# Side-chain changes in a nanobody designed against a nucleotidyltransferase domain

The target was a bacterial nucleotidyltransferase domain-containing protein.

Target sequence: MVTKQQIKQLTMKIVRDFNPVRVILFGSYGYGEPDENSDVDLLVVLPSVENRIRKSSEIHRSVFSGFPLDVIVYSEQSLNERLKKEDFFLREIIQKGQLLYETPDA

Starting nanobody, numbered sequentially along the chain: QVQLVESGGGLVQAGDSLRLSCAASGRTFSLYRMGWFRQAPGKERERVASITSLEIRIDYADSVKGRFTISRDNAKRTLYLQMNTLKPEDTAVYYCAAIDNLKRTYWGQGTQVTVSS

Modelled complex:
């Protein structure tokens, strides 16, 4: 089982290296009952993203988590657009996910 | 959907310490970014401190840095504010706030802190 400290350390590395707007924990670790087979599921929101899949792969390689990890990436604009269109998957993440990090107002 | 109840306010002397607590009920406490705000008579409500679920991001107003410490206990659904070296200008009603991922803010009813010189 992945611990809260491991998730914290992973998130701090993502914040340091990628400067996200927000990081949200979802899935069983975020709002369910995780087991030994569960992924850590993170939504990483960036200021801008040209290619979400490539950026997700880049983050995944950078962190070397040592445990099952699923990272999905959106820009703030694209996340807002998908939420306006009532994307059920993203809406659930936003409604139930744990906010691990958010940038200050600057 | 979340209900917040502050406690721990009171009348103290300058230089004293005071610990505020905020009990949360309702939906899952851990999903919220939590914060303490305060409002003095005739002034606008201002942020004092905020904290994310795993305490990765903690922010303080400049006026309280080094004197106040925010913390949370997600298992107990409780937010804390340890206030040390209190000053008369810290006198205000202190509010607990929960901010969801849609930026909606849920407020408690407030607790009065009065610091006499």
């Amino acid at each position: 089982m992945v611990t809260k400290q491991q998730i914290k350390q992973l998130t701090m590395k993502i914040v340091r290296d990628f400067n996200p707007v927000r990081v949200i924990l979802f899935g069983s670790y975020g709002y369910g009952e995780p087991d030994e087979n569960s992924d850590v599921d993170l939504l990483v929101v960036l200021p801008s993203v040209e290619n979400r899949i490539r950026k997700s792969s880049e983050i995944h390689r950078s962190v070397f988590s040592g445990f099952p990890l699923d990272v999905i990436v959106y820009s703030e604009q694209s996340l807002n657009e998908r939420l306006k269109k009532e994307d059920f998957f993203l809406r659930e993440i936003i409604q139930k996910g744990q906010l691990l990090y958010e940038t200050p107002d600057a | 959907q979340v209900q917040l109840v502050e406690s721990g306010g009171g009348l103290v002397q300058a230089g004293d310490s005071l610990r505020l607590s905020c009990a949360a009920s309702g939906r899952t406490f851990s999903l919220y970014r939590m914060g303490w705000f305060r409002q003095a008579p005739g002034k606008e409500r201002e942020r004092v401190a905020s904290i994310t679920s795993l305490e990765i991001r903690i922010d303080y107003a400049d006026s309280v840095k080094g004197r106040f410490t925010i913390s949370r206990d997600n298992a107990k659904r409780t937010l804390y504010l340890q206030m040390n070296t209190l000053k008369p200008e810290d006198t205000a009603v202190y509010y607990c706030a929960a901010i969801d991922n849609l930026k909606r803010t849920y407020w408690g009813q407030g607790t009065q802190v009065t610091v006499s010189s």

All structures and binding outcomes here were predicted by computation, and none was checked by experiment.

## The target strand from Gln98 to Glu102

The first candidate, R33H+S53Q, had much weaker predicted binding than the starting design. Binder Arg33 in CDR1 had rested against target Leu99 and formed a salt bridge with Glu102, while binder Ser53 in CDR2 had hydrogen-bonded to target Gln98 and paired backbones with Leu99. No reliable complex emerged after the changes. Histidine, shorter and mostly neutral, may have been a poor partner for the glutamate.

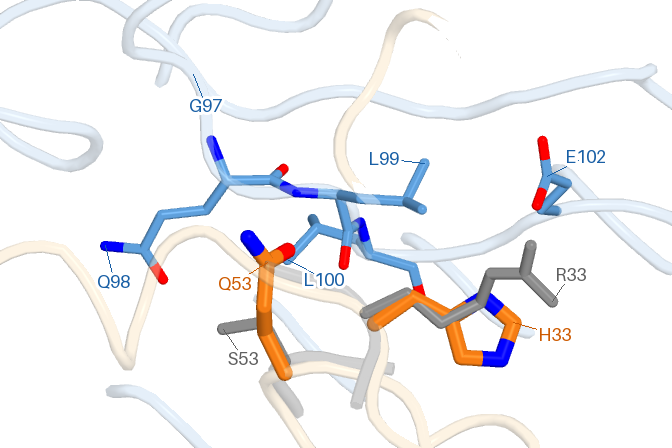
S53Q+R33H near target Gln98, Leu99 and Glu102, with old side chains gray, new ones orange and target residues blue. Only one of the repeated predictions is pictured each time, with dashes for its possible hydrogen bonds; the text follows the consensus of the predictions, so the two can differ.

S30Y+T52S was strongly disfavored by the calculation. Binder Ser30 had touched target Gln98, and binder Thr52 had lain against target Leu99 and Leu100 while hydrogen-bonding to the Leu100 backbone. Serine kept the hydroxyl but gave up a methyl group, and tyrosine added bulk. With the nanobody's placement uncertain, either could have been responsible.

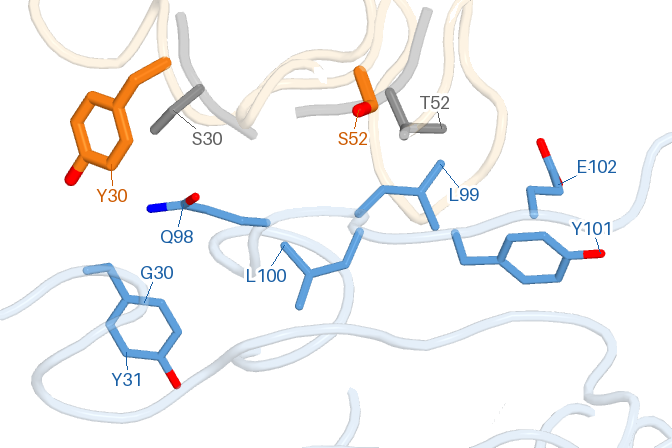
S30Y+T52S beside target Gln98, Leu99 and Leu100.

With S30T+T52I, predicted binding was reduced. Binder Thr30 still met target Gln98, and binder Ile52 spread along the target from Leu99 to Glu102 but had no hydroxyl for the Leu100 backbone. Binder Ser53 gained packing against Gln98, yet target Leu99 lost both its backbone bond to Ser53 and its contact with binder Arg33. Wider packing apparently did not make up for lost hydrogen bonds.

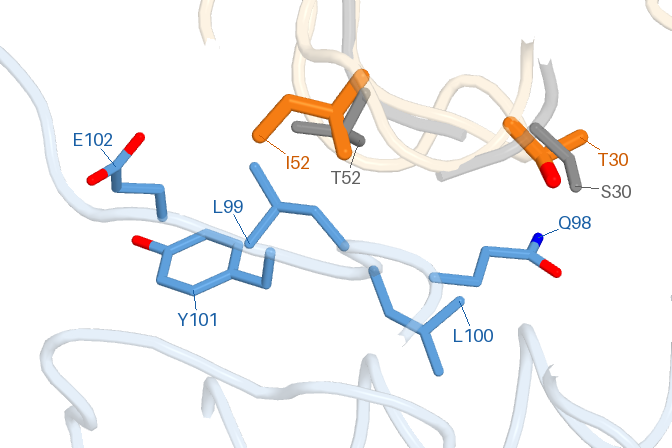
S30T+T52I along the target strand from Gln98 to Glu102.

## The helices flanking the strand

S30V+I56Q was predicted to destabilize the complex greatly. Binder Ser30 had adjoined target Gln98, while binder Ile56 had sat between Lys8 and Thr11 of a target helix and Leu100 and Tyr101 of the strand. The candidate could not be placed with confidence, but a polar amide plausibly suited that largely nonpolar site less well than isoleucine.

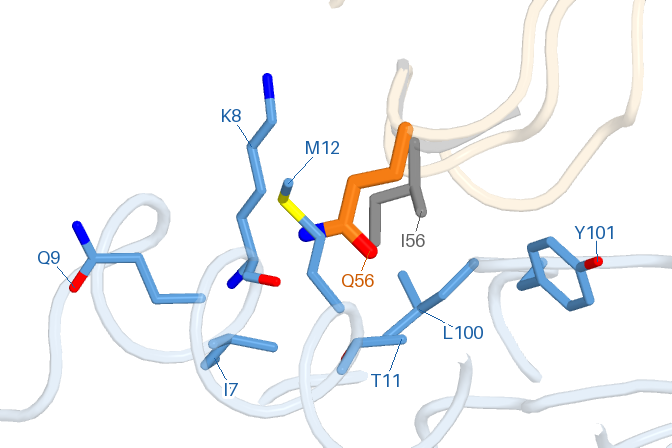
I56Q overlaid on the earlier design's pose, among target Lys8, Thr11, Leu100 and Tyr101.

Predicted binding was far weaker for R33F+N101F. Binder Asn101 in CDR3 had touched target Ile24 and Ile94, with its side chain hydrogen-bonded to the backbones of Ile94 and Gly97 and its own backbone to target Arg22. Phenylalanine could supply neither those side-chain bonds nor the charge of binder Arg33. No dependable structure showed which loss mattered more.

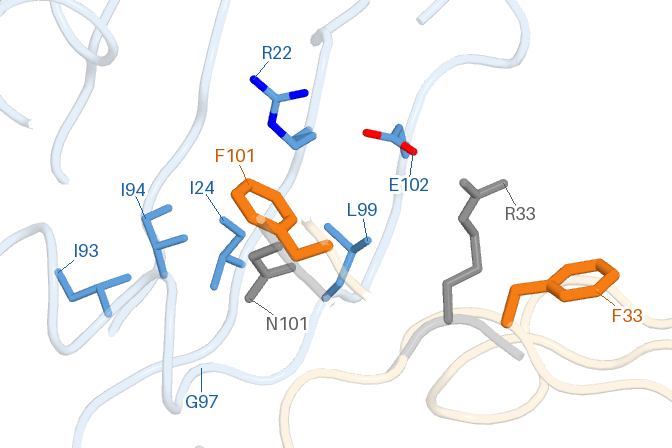
R33F+N101F with target Arg22, Ile24, Ile94, Gly97 and Glu102.

L54Y+I56D was predicted to be very harmful. Binder Leu54 had nestled against target Ile7, Lys8 and Leu100, forming a hydrophobic patch with binder Ile56. The new contacts were undetermined, although burying an aspartate is generally costly, and tyrosine may have been too large for the space.

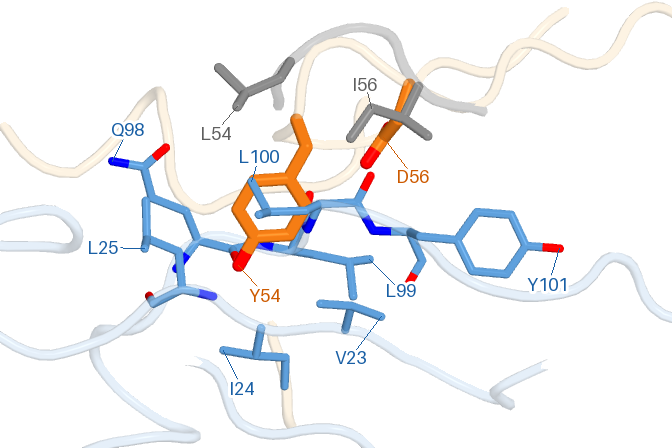
L54Y+I56D superimposed on the earlier design's pose, with target Ile24, Leu99, Leu100 and Tyr101.

The calculation heavily disfavored L31P+T52N. Binder Leu31 had leaned on target Lys96, and binder Thr52 had held the strand at target Leu100. Proline may have distorted CDR1, and asparagine may have missed threonine's hydrogen-bond geometry, but the modelled complex was too uncertain to tell.

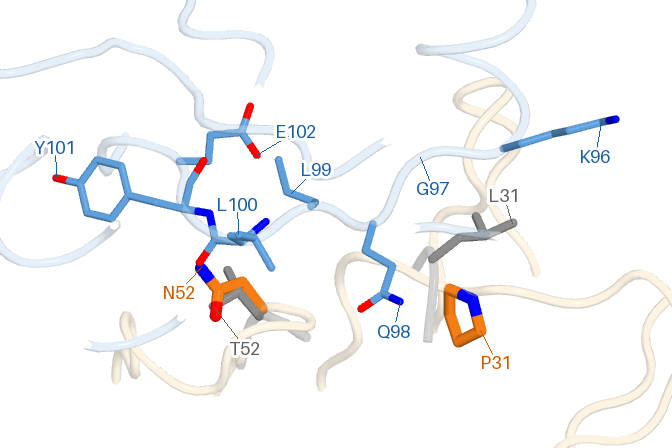
L31P+T52N laid onto the earlier design's pose, near target Lys96, Leu99 and Leu100.

For T52V+N101S, predicted binding was sharply reduced. Valine resembled binder Thr52 in shape but lacked the hydroxyl that had reached target Leu100. Serine was perhaps too short to reproduce the bonds from binder Asn101 to target Ile94 and Gly97. No trustworthy arrangement was found, and the starting design remained the running best.

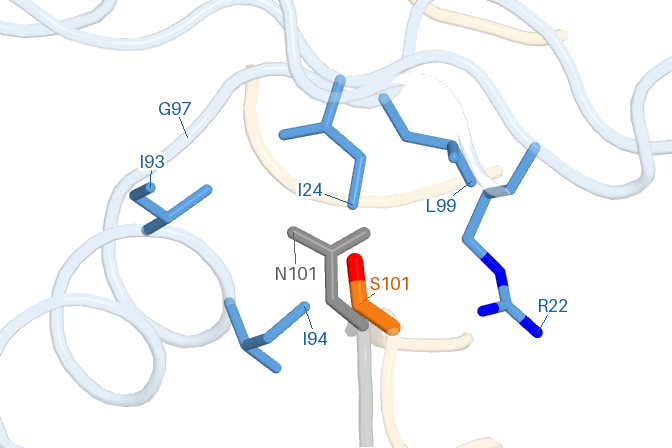
N101S near target Arg22, Ile24, Ile94 and Gly97.

## The two ends of the strand

L31N+R57Q improved predicted binding and became the running best. Binder Asn31 kept leucine's contact with target Lys96 and added a hydrogen bond to the Gln95 backbone. Binder Gln57 stayed against target Tyr101, trading arginine's contact with Pro104 for a hydrogen bond to the Glu102 backbone. Elsewhere, binder Ser53 settled against target Gln98, and binder Glu55 formed a salt bridge with target Lys4. Amides make good partners for exposed backbone groups, which may explain the gain, though neither change was tested alone.

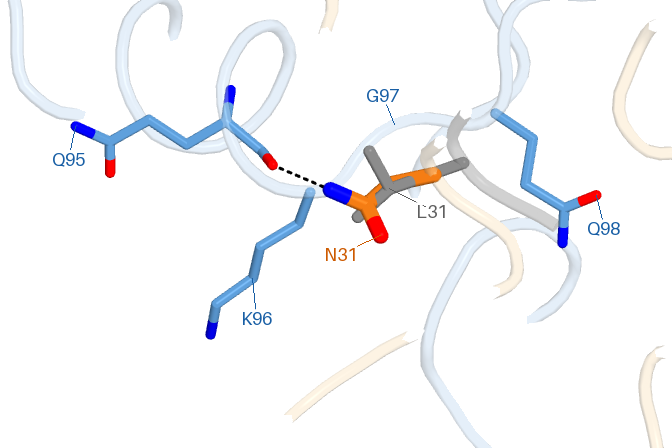
L31N beside target Gln95, Lys96, Gly97 and Gln98.

I56V+Q57N gave weaker predicted binding than the new running best. Binder Val56 retained isoleucine's contacts with target Lys8, Thr11 and Leu100 and also reached Tyr101, while binder Asn57 kept the same partners as glutamine. The salt bridge from binder Glu55 to target Lys4 disappeared, but contacts at the changed positions did not explain the decline.

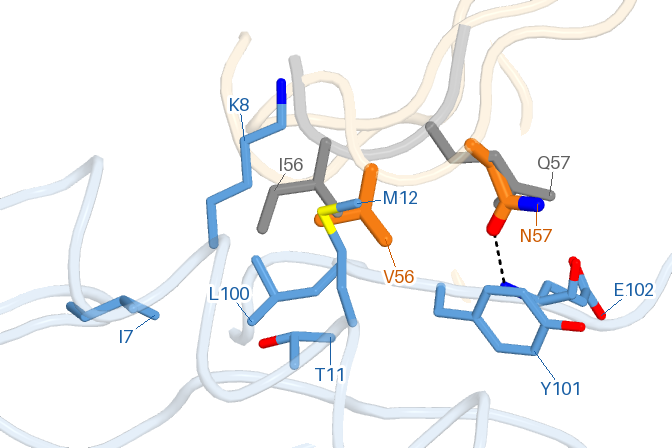
I56V+Q57N among target Lys8, Thr11, Leu100, Tyr101 and Glu102.

N31D+I56P was predicted to be severely destabilizing. Unlike binder Asn31, aspartate could not donate a side-chain hydrogen bond to the target Gln95 backbone. Proline may have bent CDR2 where binder Ile56 had met target Lys8, Thr11 and Leu100. Both explanations were tentative, since the nanobody took up no well-defined position.

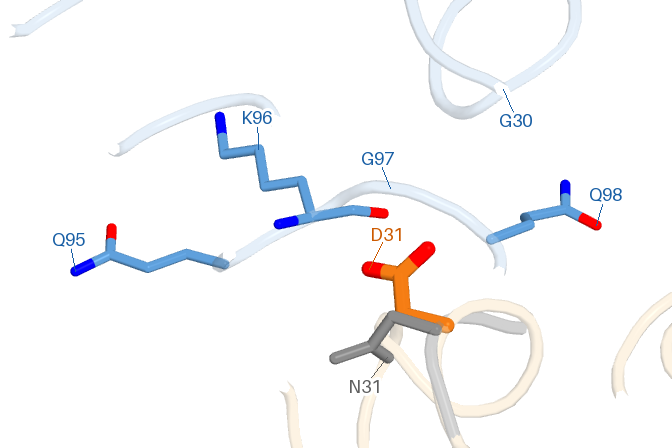
N31D overlaid on the earlier design's pose, beside target Gln95 and Lys96.

The calculation disfavored S53N+Q57R. Binder Asn53 preserved serine's hydrogen bonds to target Gln98 and Leu99 but no longer packed against Gln98. Binder Arg57 regained target Pro104 at the expense of the Glu102 backbone bond, and binder Glu55 lost its salt bridge to target Lys4. New contacts elsewhere, including a bond from binder Asn31 to the target Lys96 backbone, apparently did not compensate.

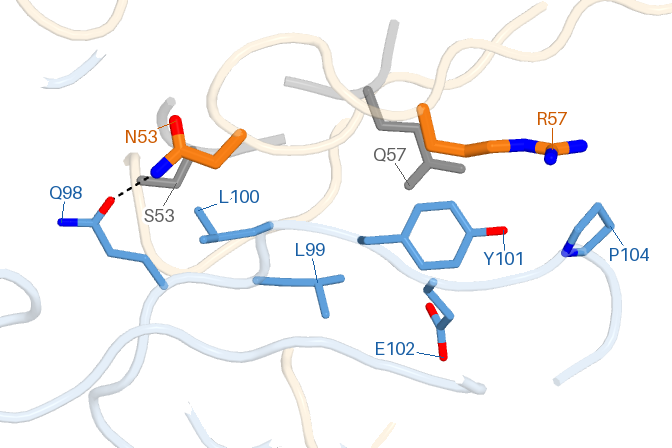
S53N+Q57R with target Gln98, Leu99, Tyr101, Glu102 and Pro104.

## The groove between Thr11 and Leu100 of the target

Predicted binding was stronger with S30L+I56V, and both changes entered the running best. Binder Leu30 lay against target Gln98 as serine had, and binder Val56 kept isoleucine's contacts with target Lys8, Thr11 and Leu100. The backbone of binder Glu55 gained a hydrogen bond to target Lys8. Leucine may have offered more packing surface, or valine may have let the loop settle closer. Because I56V had also appeared in a disfavored pair, valine could not be credited on its own.

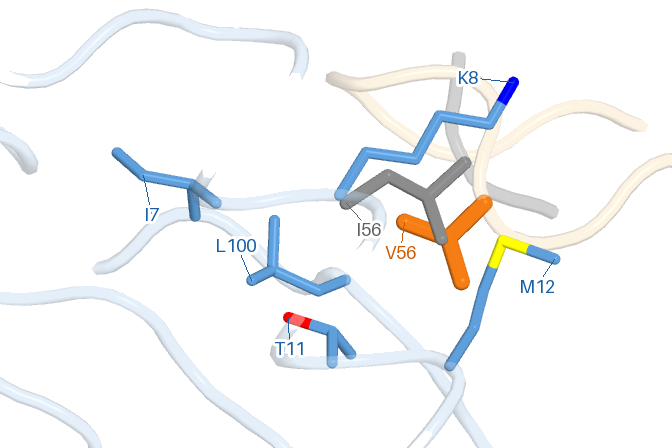
I56V among target Ile7, Lys8, Thr11, Met12 and Leu100.

S53P+V56A greatly reduced predicted binding. Binder Ala56 reached only target Leu100, losing valine's hold on Lys8 and Thr11. Binder Pro53 touched target Gln98 and Leu99 but lacked serine's hydrogen bond to Gln98. The disturbance seemed to spread to CDR1, where binder Leu30 left target Gln98 and binder Asn31 lost its bond to target Gln95.

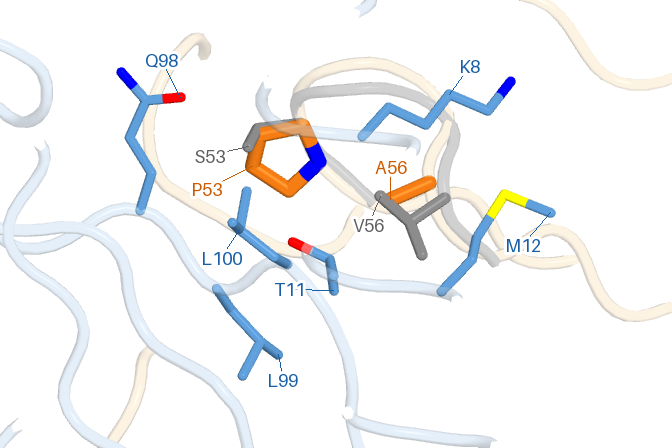
S53P+V56A near target Lys8, Thr11, Gln98, Leu99 and Leu100.

N31L+V56I, which restored two starting residues, was predicted to be very harmful. Binder Leu31 still touched target Lys96 but could not hydrogen-bond to Gln95. Binder Ile56 met the same target residues as valine, yet the backbone bond from binder Glu55 to target Lys8 vanished. With the packing partners unchanged, the lost hydrogen bonds were the likelier cause.

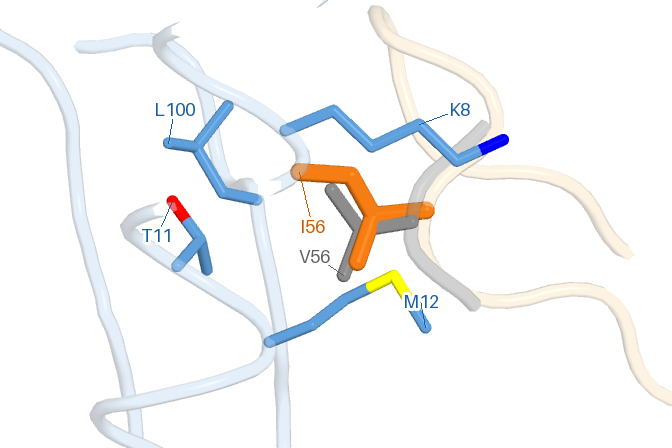
V56I beside target Lys8, Thr11, Met12 and Leu100.

With T52I+V56N, predicted binding was much weaker. Isoleucine removed the hydroxyl linking binder Thr52 to the target Leu100 backbone, and asparagine put a polar group where binder Val56 had filled the groove. No credible structure resulted, but the outcome echoed earlier candidates with similar chemistry at these positions.

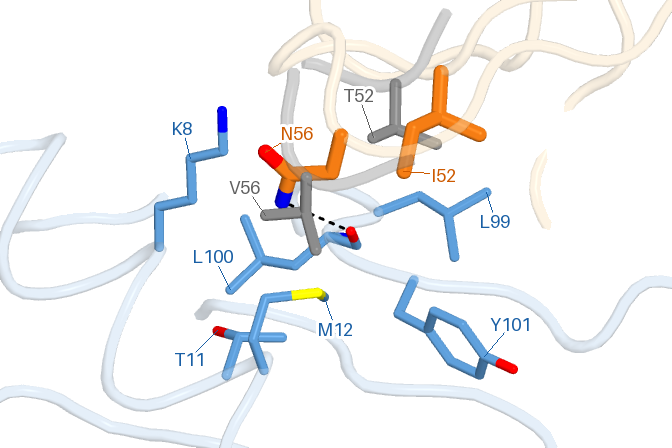
T52I+V56N with target Lys8, Thr11, Leu99, Leu100 and Tyr101.

## The charged surface around target Glu102

R33K+S53A was predicted to destabilize the complex. Binder Lys33 reproduced arginine's contact with target Leu99 and its salt bridge to Glu102. Binder Ala53 stayed against target Gln98 and paired backbones with Leu99, but lost the hydrogen bond to Gln98. The missing hydroxyl was a plausible cause, although a cost from lysine could not be excluded.

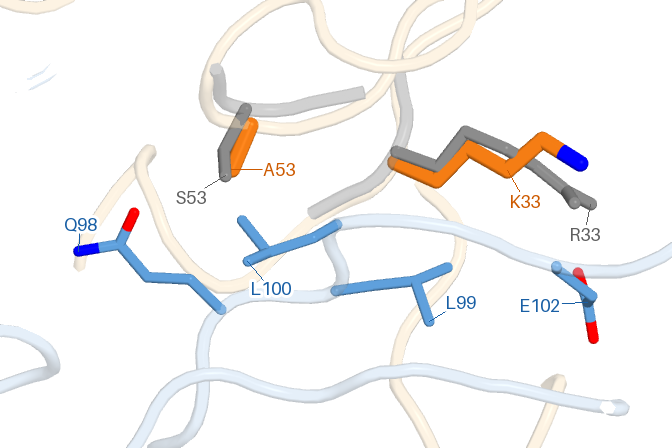
R33K+S53A near target Gln98, Leu99, Leu100 and Glu102.

E55Y+K103R was favored by the calculation and became the running best. Binder Tyr55 kept glutamate's hydrogen bond to target Lys8, which ran through the binder backbone. Binder Lys103 had formed a salt bridge with target Glu102, and arginine extended this to target Glu76 as well. Its broad guanidinium group may have gained enough from those acids to offset approaching the positively charged target Arg22, though its effect was not separated from that of tyrosine.

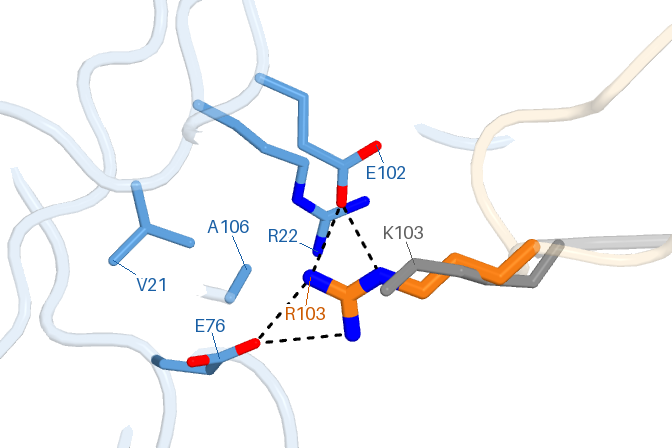
K103R among target Arg22, Glu76 and Glu102.

## The interface as a whole

The overall best design carried S30L+L31N+E55Y+I56V+R57Q+K103R. Its predicted binding was much stronger than that of the starting design, and its interface was modelled with confidence.

Final nanobody: QVQLVESGGGLVQAGDSLRLSCAASGRTFLNYRMGWFRQAPGKERERVASITSLYVQIDYADSVKGRFTISRDNAKRTLYLQMNTLKPEDTAVYYCAAIDNLRRTYWGQGTQVTVSS

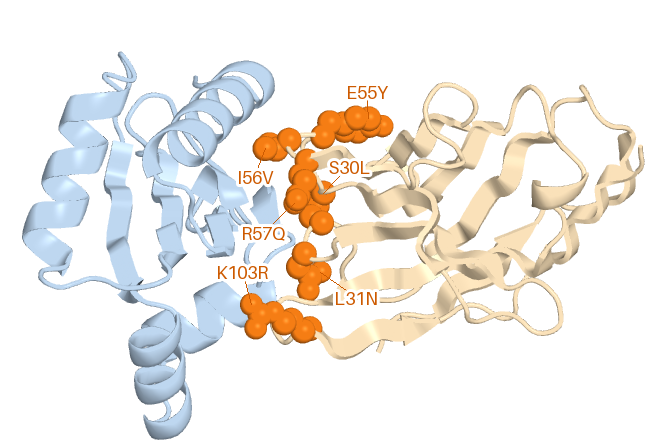
The whole final complex, with the target pale blue, the binder pale orange and side chains that differ from the start as orange spheres.

The predictions favored a binder that lay along the target strand from Gln98 to Glu102 and offered hydrogen bonds to the backbone in and around it. Binder Thr52 served target Leu100, binder Asn31 served target Gln95, binder Gln57 served target Glu102, and binder Asn101 served target Ile94 and Gly97. The small hydroxyl of binder Ser53 suited target Gln98.

Around these bonds, the calculation preferred aliphatic packing: binder Leu54 and a branched residue at 56, finally valine, between the target helix and Leu100, with binder Leu30 on target Gln98 and binder Leu102 on target Ile94. It also favored a design with arginines at binder positions 33 and 103 facing target Glu102, the latter reaching Glu76 too.

Since changes came in pairs, the preferences at single positions remained inferences. With that limit, the predictions argued against polar or very small side chains at binder position 56, prolines in the contacting loops, loss of the positive charge at 33, and replacement of Thr52, Ser53 or Asn101.